A tyrosine stands out from one helix of prephenate dehydrogenase from Pseudomonadota, offering a binder both an aromatic face and a hydroxyl group. Around it lies a largely helical site of mixed hydrophobic and charged side chains, approached here by a nanobody. All structures and binding effects below come from computed models of the complex, not from measurements.

Target sequence: MHDSVIDRLNDTLKELYHQAIDADKKLAALRAKGQAKFSAVLREDSDFITHADHFMPYVAELAEELELLSSSSEAEYQALLTRMVHKIQLLATTLGQFMRLD

Starting nanobody: EVQLVESGGGLVQPGGSLRLSCTTSTSLSLIFRSGWYRQAPGKQRELVASIRLSGKTDYADSMKGRFTISRDNARNTVFLEMNNLTTEDTAVYYCNARLFDSSGKLYNYWGQGTQVTVSS

A model of the two together, with the target as the first chain:
Amino acid sequence: MHDSVIDRLNDTLKELYHQAIDADKKLAALRAKGQAKFSAVLREDSDFITHADHFMPYVAELAEELELLSSSSEAEYQALLTRMVHKIQLLATTLGQFMRLD
Amino acid sequence: EVQLVESGGGLVQPGGSLRLSCTTSTSLSLIFRSGWYRQAPGKQRELVASIRLSGKTDYADSMKGRFTISRDNARNTVFLEMNNLTTEDTAVYYCNARLFDSSGKLYNYWGQGTQVTVSS
Repeated sequence: MHDSVIDRLNDTLKELYHQAIDADKKLAALRAKGQAKFSAVLREDSDFITHADHFMPYVAELAEELELLSSSSEAEYQALLTRMVHKIQLLATTLGQFMRLD
Repeated sequence: EVQLVESGGGLVQPGGSLRLSCTTSTSLSLIFRSGWYRQAPGKQRELVASIRLSGKTDYADSMKGRFTISRDNARNTVFLEMNNLTTEDTAVYYCNARLFDSSGKLYNYWGQGTQVTVSS
């Protein structure tokens, strides 16, 4: 019923996963030089439950939500999908902005 | 591909304790959720305990207070400490890790299993 949406979300999360690997390497390098000291990479008022100083935990939260989406009722599906899309957009934007920094 | 190698199973008396280990071929920092499942003969595989990337743990209700999941990120190892074992805990215990596979699909990797037998 929702297989094509689930497949597209999985592809998007795959992209975020690879971006998070690269971003977390960059963060680790900056921290080794004393050049990144923030305690979280996303604002606390985001829709994420996760509050972490690197990107992979946020991808992990979305991956668990994708699993829930696959087994959700029709009513739960739409609400969860809407939240996931907003969270994906925020994470993707933040990752992109971070990777463009020199 | 990710490989998971369980160890620490064996024969133990009722009331005894065992510690299971699962060594992963990849960094635990890349594993979204790892855990232990068990399967007794004729039964479906069931969750015992899991640990998320954040460190947050979850336990099946019947295991609370007796079993503890933990990890050593430096050694890529996930542990299950089992106390106060009963014959009902006899099963093959499987390590599980959830992450993206090489084709980019979110996948559950499984170890070969380690036998735990609780018998007098």

Residues are numbered sequentially along each chain, not by an antibody scheme. Every substitution is in the nanobody, and each mutant is built on and compared with the running best, initially the starting design.

## Mutant 1

Q: What does Leu106→Ile do in CDR3?

A: It is predicted to be deleterious. Leu106 rests against target Ala63, whereas the isoleucine mutant has no reliably modelled binding position. The two side chains are equal in size and similarly hydrophobic, so shape may matter: isoleucine branches closer to the backbone.

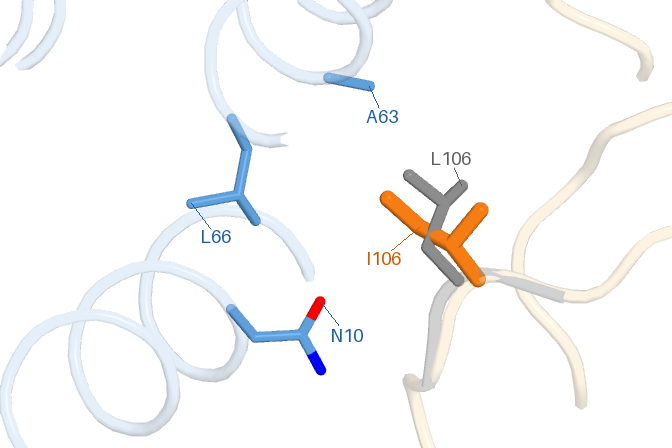
Leu106→Ile near Asn10, Ala63 and Leu66, with the old side chain in gray, the new one in orange and target residues in blue. Throughout, dashed lines are the polar contacts of just the one model drawn; the description keeps to bonds found in a majority of the models.

## Mutant 2

Q: How does the CDR1 pair Phe32→Glu/Arg33→Asn fare?

A: The prediction is deleterious. Phe32 covers target Tyr17, Met56, Ala60 and Ala63, and Arg33 forms a salt bridge with target Glu67. The mutant cannot be placed with confidence. A carboxylate on a hydrophobic patch and the loss of a charge partner could each be costly, but their effects are not separated.

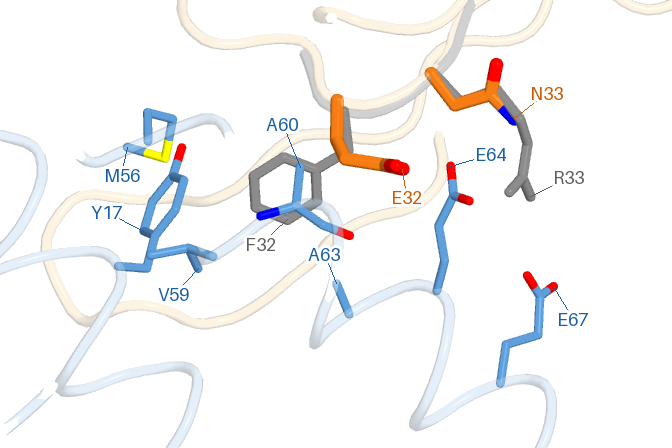
Phe32→Glu/Arg33→Asn laid onto the earlier design's pose, near target Tyr17, Met56, Ala60, Ala63 and Glu67.

## Mutant 3

Q: What follows from reversing a CDR2 charge with Asp58→Lys?

A: The reversal is predicted to be neutral and is not kept. Neither side chain makes a lasting contact with the target, which probably explains why the charge matters so little.

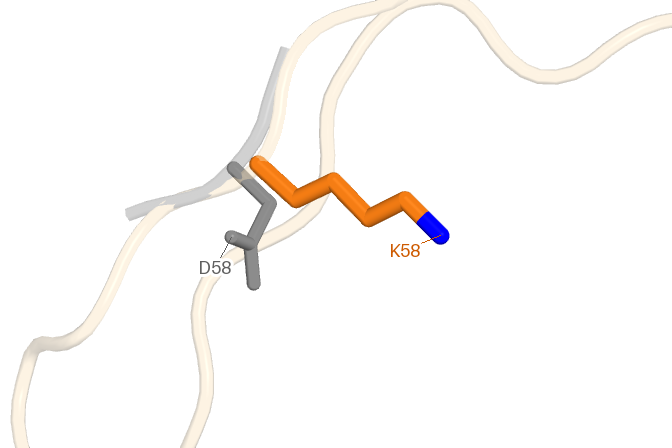
Asp58→Lys, with no target residue close enough to be drawn.

## Mutant 4

Q: What is the effect of Arg33→Pro/Arg98→Lys, in CDR1 and CDR3?

A: Together they are predicted to be deleterious. Both arginines form salt bridges with target Glu67, and Arg98 also lies against it. The mutant's docking is uncertain. Proline removes a charge and constrains the backbone, while lysine keeps the charge with a shorter reach, so either could be responsible.

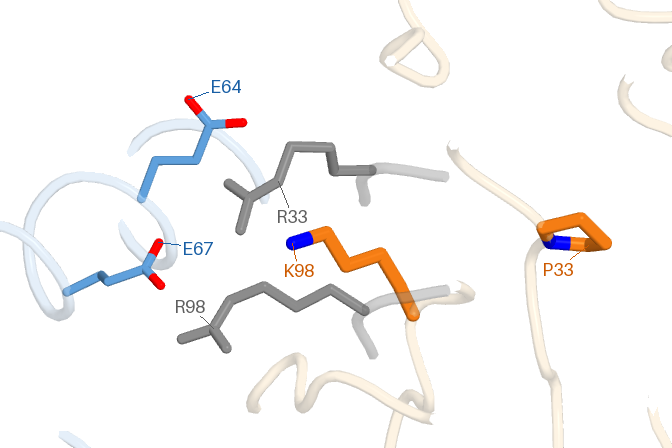
Arg33→Pro/Arg98→Lys laid onto the earlier design's pose, beside target Glu64 and Glu67.

## Mutant 5

Q: How does Lys105→Arg in CDR3 compare with the running best?

A: It comes out neutral in the prediction, and Lys105 stays. Lysine and arginine each form a salt bridge with target Asp7, so the swap preserves the existing charge pair.

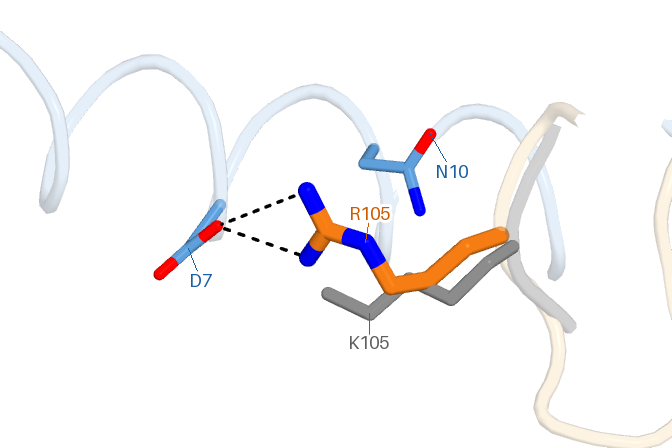
Lys105→Arg beside target Asp7 and Asn10.

## Mutant 6

Q: What happens with Leu106→Gln?

A: A deleterious effect is predicted. Leucine's contact with target Ala63 gives way to a complex with no dependable geometry. Glutamine's polar amide is presumably a poor partner for an alanine methyl group.

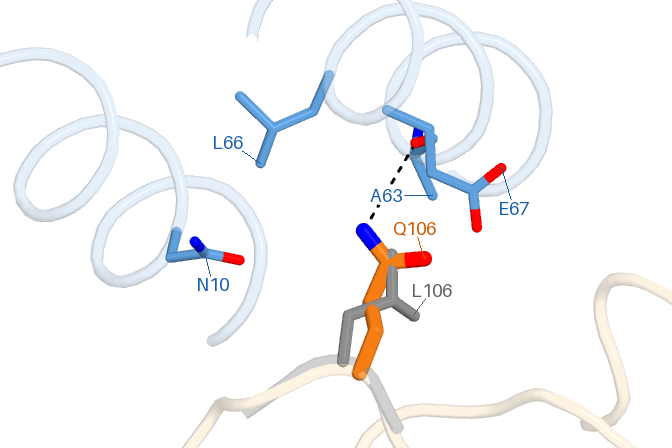
Leu106→Gln near target Asn10, Ala63, Leu66 and Glu67.

## Mutant 7

Q: What does Phe100→Val do in CDR3?

A: This substitution is predicted to be deleterious. The phenyl ring spans target Leu13, Lys14 and Tyr17, and with valine the model finds no convincing arrangement. Valine is hydrophobic too, but probably too short to cover residues on successive turns of the helix.

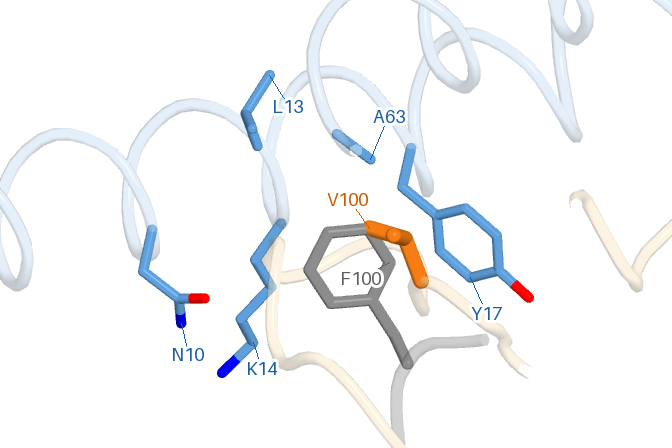
Phe100→Val laid onto the earlier design's pose, near target Leu13, Lys14 and Tyr17.

## Mutant 8

Q: How does Leu99→Gln fare in CDR3?

A: It is predicted to be beneficial and becomes the running best. Leu99 only grazes target Tyr17, while Gln99 both lies against it and hydrogen-bonds to it. The amide appears to use a polar side of the tyrosine that leucine cannot satisfy.

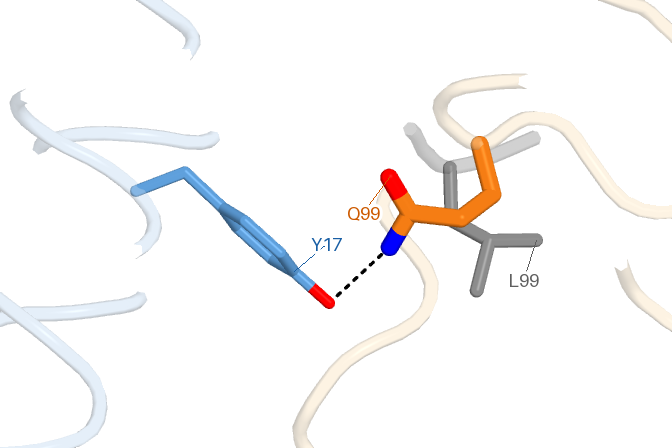
Leu99→Gln beside target Tyr17.

## Mutant 9

Q: What does Lys105→Arg do with Gln99 in place?

A: Here the prediction is beneficial, and Arg105 joins Gln99 in the running best. Either side chain forms the salt bridge with target Asp7, so the contacts do not explain the gain. Since the same swap was neutral earlier, its value may depend on the surrounding loop or reflect variation between predictions.

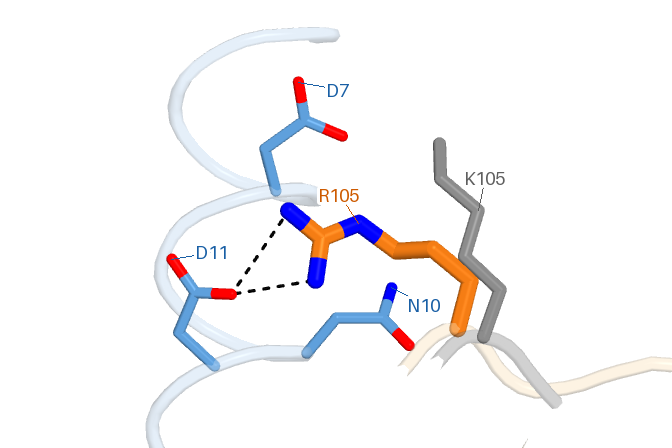
Lys105→Arg near target Asp7, Asn10 and Asp11.

## Mutant 10

Q: What is the result of Phe32→Leu?

A: It is predicted to be strongly deleterious. In the running best, Phe32 contacts target Tyr17, Val59, Ala60 and Ala63. Leucine keeps Tyr17 and Ala60 and picks up Met56, but leaves Val59 and Ala63.

Elsewhere, nanobody Leu106 loses target Leu66. The Leu30 backbone gains a hydrogen bond to target Tyr17 and Arg33 a salt bridge to target Glu64, without making up the difference. The broad ring seems to seat the nanobody in a way leucine cannot.

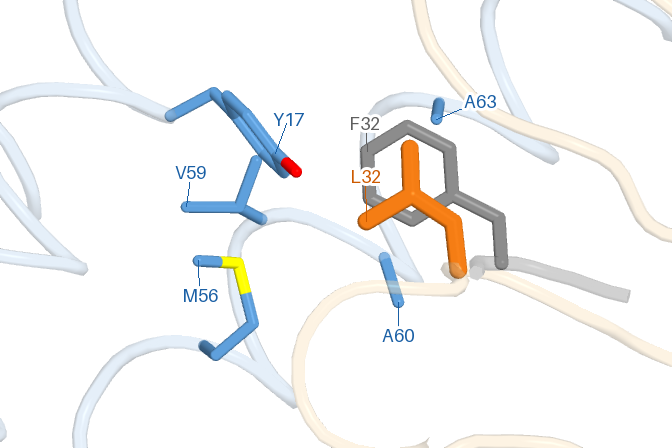
Phe32→Leu among target Tyr17, Met56, Val59, Ala60 and Ala63.

## Mutant 11

Q: How does Leu106→Thr compare?

A: The predicted effect is strongly deleterious. Leu106 now sits against target Ala63 and Leu66, and its backbone hydrogen-bonds to target Asn10. With threonine, no trustworthy complex emerges. Threonine combines branching near the backbone, as in isoleucine, with polarity, as in glutamine, suggesting that both leucine's shape and its hydrophobicity count.

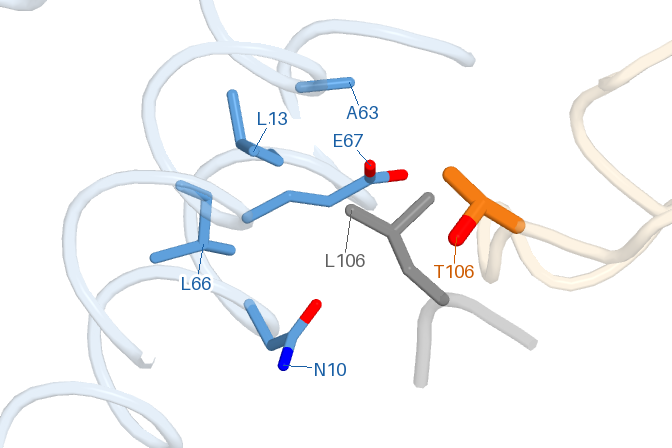
Leu106→Thr near target Asn10, Ala63 and Leu66.

## Mutant 12

Q: What does Ser103→Asp do in CDR3?

A: It is predicted to be neutral, so Ser103 remains. Serine and aspartate alike only brush target Lys14. Placing a negative charge near a lysine does not guarantee a salt bridge, and none appears here.

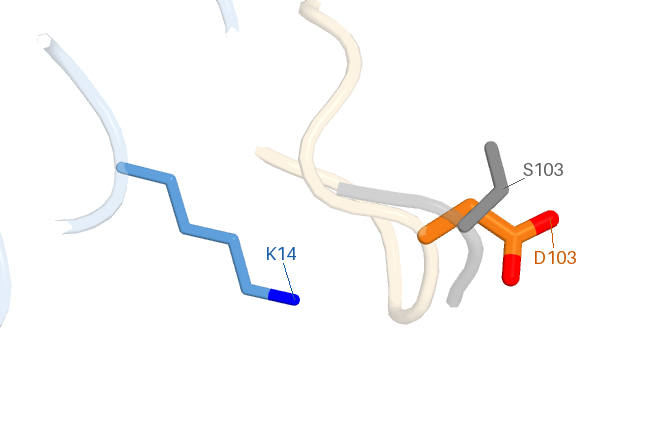
Ser103→Asp near target Lys14.

## Mutant 13

Q: What comes of Arg52→Leu/Gln99→Met, in CDR2 and CDR3?

A: The pair is predicted to be deleterious. Arg52 lies along target Glu64 and forms a salt bridge with it, whereas leucine hardly reaches it. Gln99 hydrogen-bonds to and rests on target Tyr17, whereas methionine holds no stable contact.

Nanobody Leu30 settles against Tyr17 and Arg33 pairs with Glu64, but Leu106 loses target Leu66. Both substitutions remove a polar interaction, so neither can be singled out.

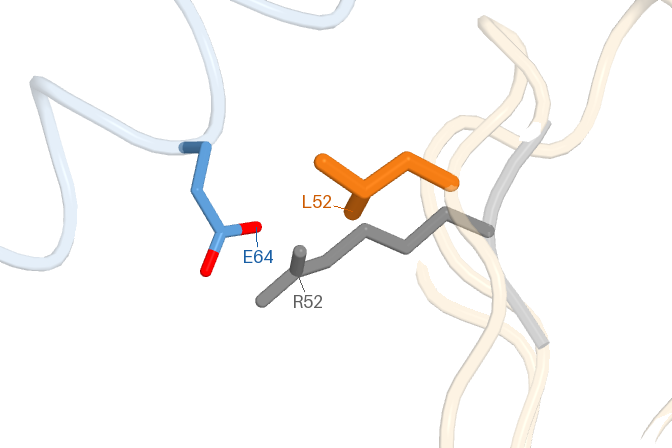
The Arg52→Leu substitution beside target Glu64.

## Mutant 14

Q: What is the effect of Leu30→Ile in CDR1?

A: A strongly deleterious effect is predicted. Leu30 makes light contact with target Tyr17, Ile21 and Met56, while isoleucine presses on Met56 alone. Nanobody Leu106 again loses target Leu66. The local changes scarcely explain so large an effect, though the distant loss hints that the whole nanobody shifts.

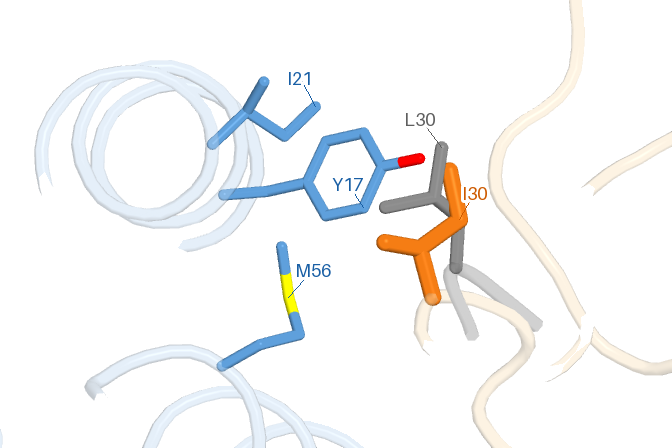
Leu30→Ile near target Tyr17, Ile21 and Met56.

## Mutant 15

Q: How does Leu30→Met/Leu106→Gln fare?

A: This combination is predicted to be strongly deleterious. The running best has Leu30 skimming target Tyr17, Ile21 and Met56, and Leu106 engaging target Asn10, Ala63 and Leu66. The mutant's placement is too uncertain to assign contacts. Gln106 was already deleterious alone and is a likely contributor, while the effect of Met30 remains unknown.

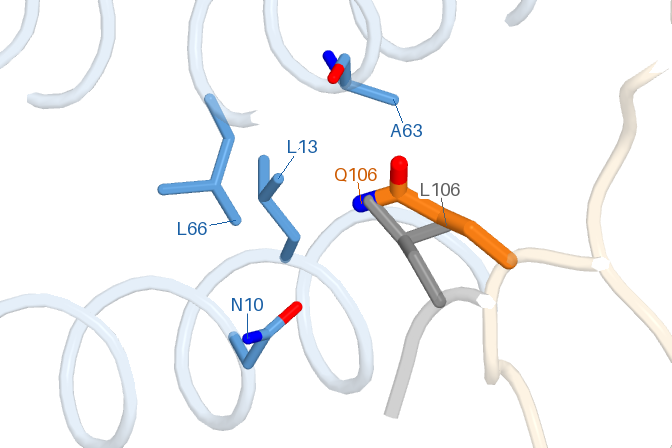
The Leu106→Gln substitution near target Asn10, Leu13, Ala63 and Leu66.

## Mutant 16

Q: What happens with Phe100→Trp?

A: The prediction is deleterious. Tryptophan contacts the same target residues as phenylalanine: Leu13, Lys14 and Tyr17. However, the salt bridge to target Glu64 passes from nanobody Arg52 to Arg33, and Leu106 loses target Leu66. The larger ring may nudge the rest of the interface out of position. Taken with the valine result, this suggests a space that suits a single phenyl ring.

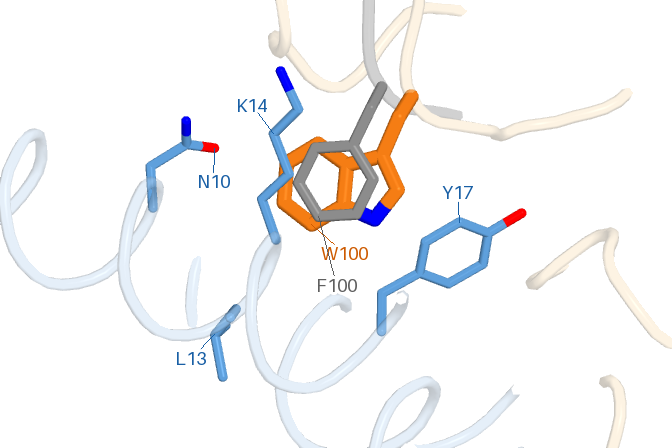
Phe100→Trp near target Leu13, Lys14 and Tyr17.

## Mutant 17

Q: What is the result of Asp58→Lys/Arg98→Leu?

A: The pair is predicted to be strongly beneficial, and both substitutions enter the running best. Position 58 still has no persistent target contact. Arg98 lies against target Glu67 and forms a salt bridge with it, whereas Leu98 nestles against target Ala63 and Glu64. Nanobody Arg33 adds packing and a salt bridge with Glu64, and Asn108 gains a hydrogen bond to Glu67.

Asp58→Lys alone was neutral in the starting design, so Arg98→Leu is the likelier cause, although it is not tested alone. Leucine may fit the helix surface better and relieve crowding among the arginines, leaving Glu67 to Arg33 and Asn108.

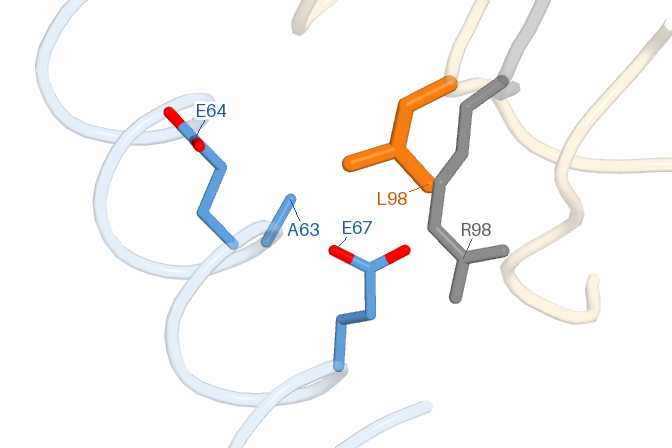
The Arg98→Leu substitution near target Ala63, Glu64 and Glu67.

## What this target wants

The best design overall carries Asp58→Lys/Arg98→Leu/Leu99→Gln/Lys105→Arg. Its interface is modelled with confidence, and it is predicted to bind far better than the starting nanobody.

Final nanobody: EVQLVESGGGLVQPGGSLRLSCTTSTSLSLIFRSGWYRQAPGKQRELVASIRLSGKTKYADSMKGRFTISRDNARNTVFLEMNNLTTEDTAVYYCNALQFDSSGRLYNYWGQGTQVTVSS

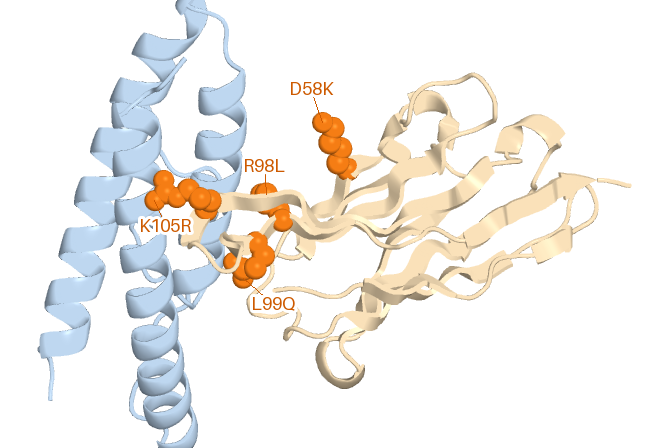
The whole final complex, with the target in pale blue, the nanobody in pale orange and the side chains that differ from the start as orange spheres.

The predictions favor a closely fitted hydrophobic centre. Target Tyr17 is shared by two nanobody phenylalanines: Phe32, which extends over target Val59, Ala60 and Ala63, and Phe100, which covers target Leu13 and Lys14. Nanobody Gln99 adds a hydrogen bond to the tyrosine. Leucines complete the surface, with Leu30 on target Ile21, Leu98 on target Ala63 and Glu64, and Leu106 on target Ala63 and Leu66. Nanobody Leu53 lies on target Met56, Pro57 and Ala60, though no mutant tests it.

Around this centre, the models favor positive or hydrogen-bonding partners for the target's acidic residues: Arg33 for Glu64 and Glu67, Arg52 for Glu64, Asn108 for Glu67 and Arg105 for Asp7. The backbones of nanobody Gly104 and Leu106 hydrogen-bond to target Asn10. Not every salt bridge needs keeping, since the best design gives up the one at position 98.

The predictions disfavor leucine in place of Phe32, valine or tryptophan in place of Phe100, isoleucine at 30 or 106, and polar side chains at 106. Loss of the contact between nanobody Leu106 and target Leu66 is a recurring warning sign, while adding or reversing charge at nanobody positions 58 and 103 has little predicted effect on its own.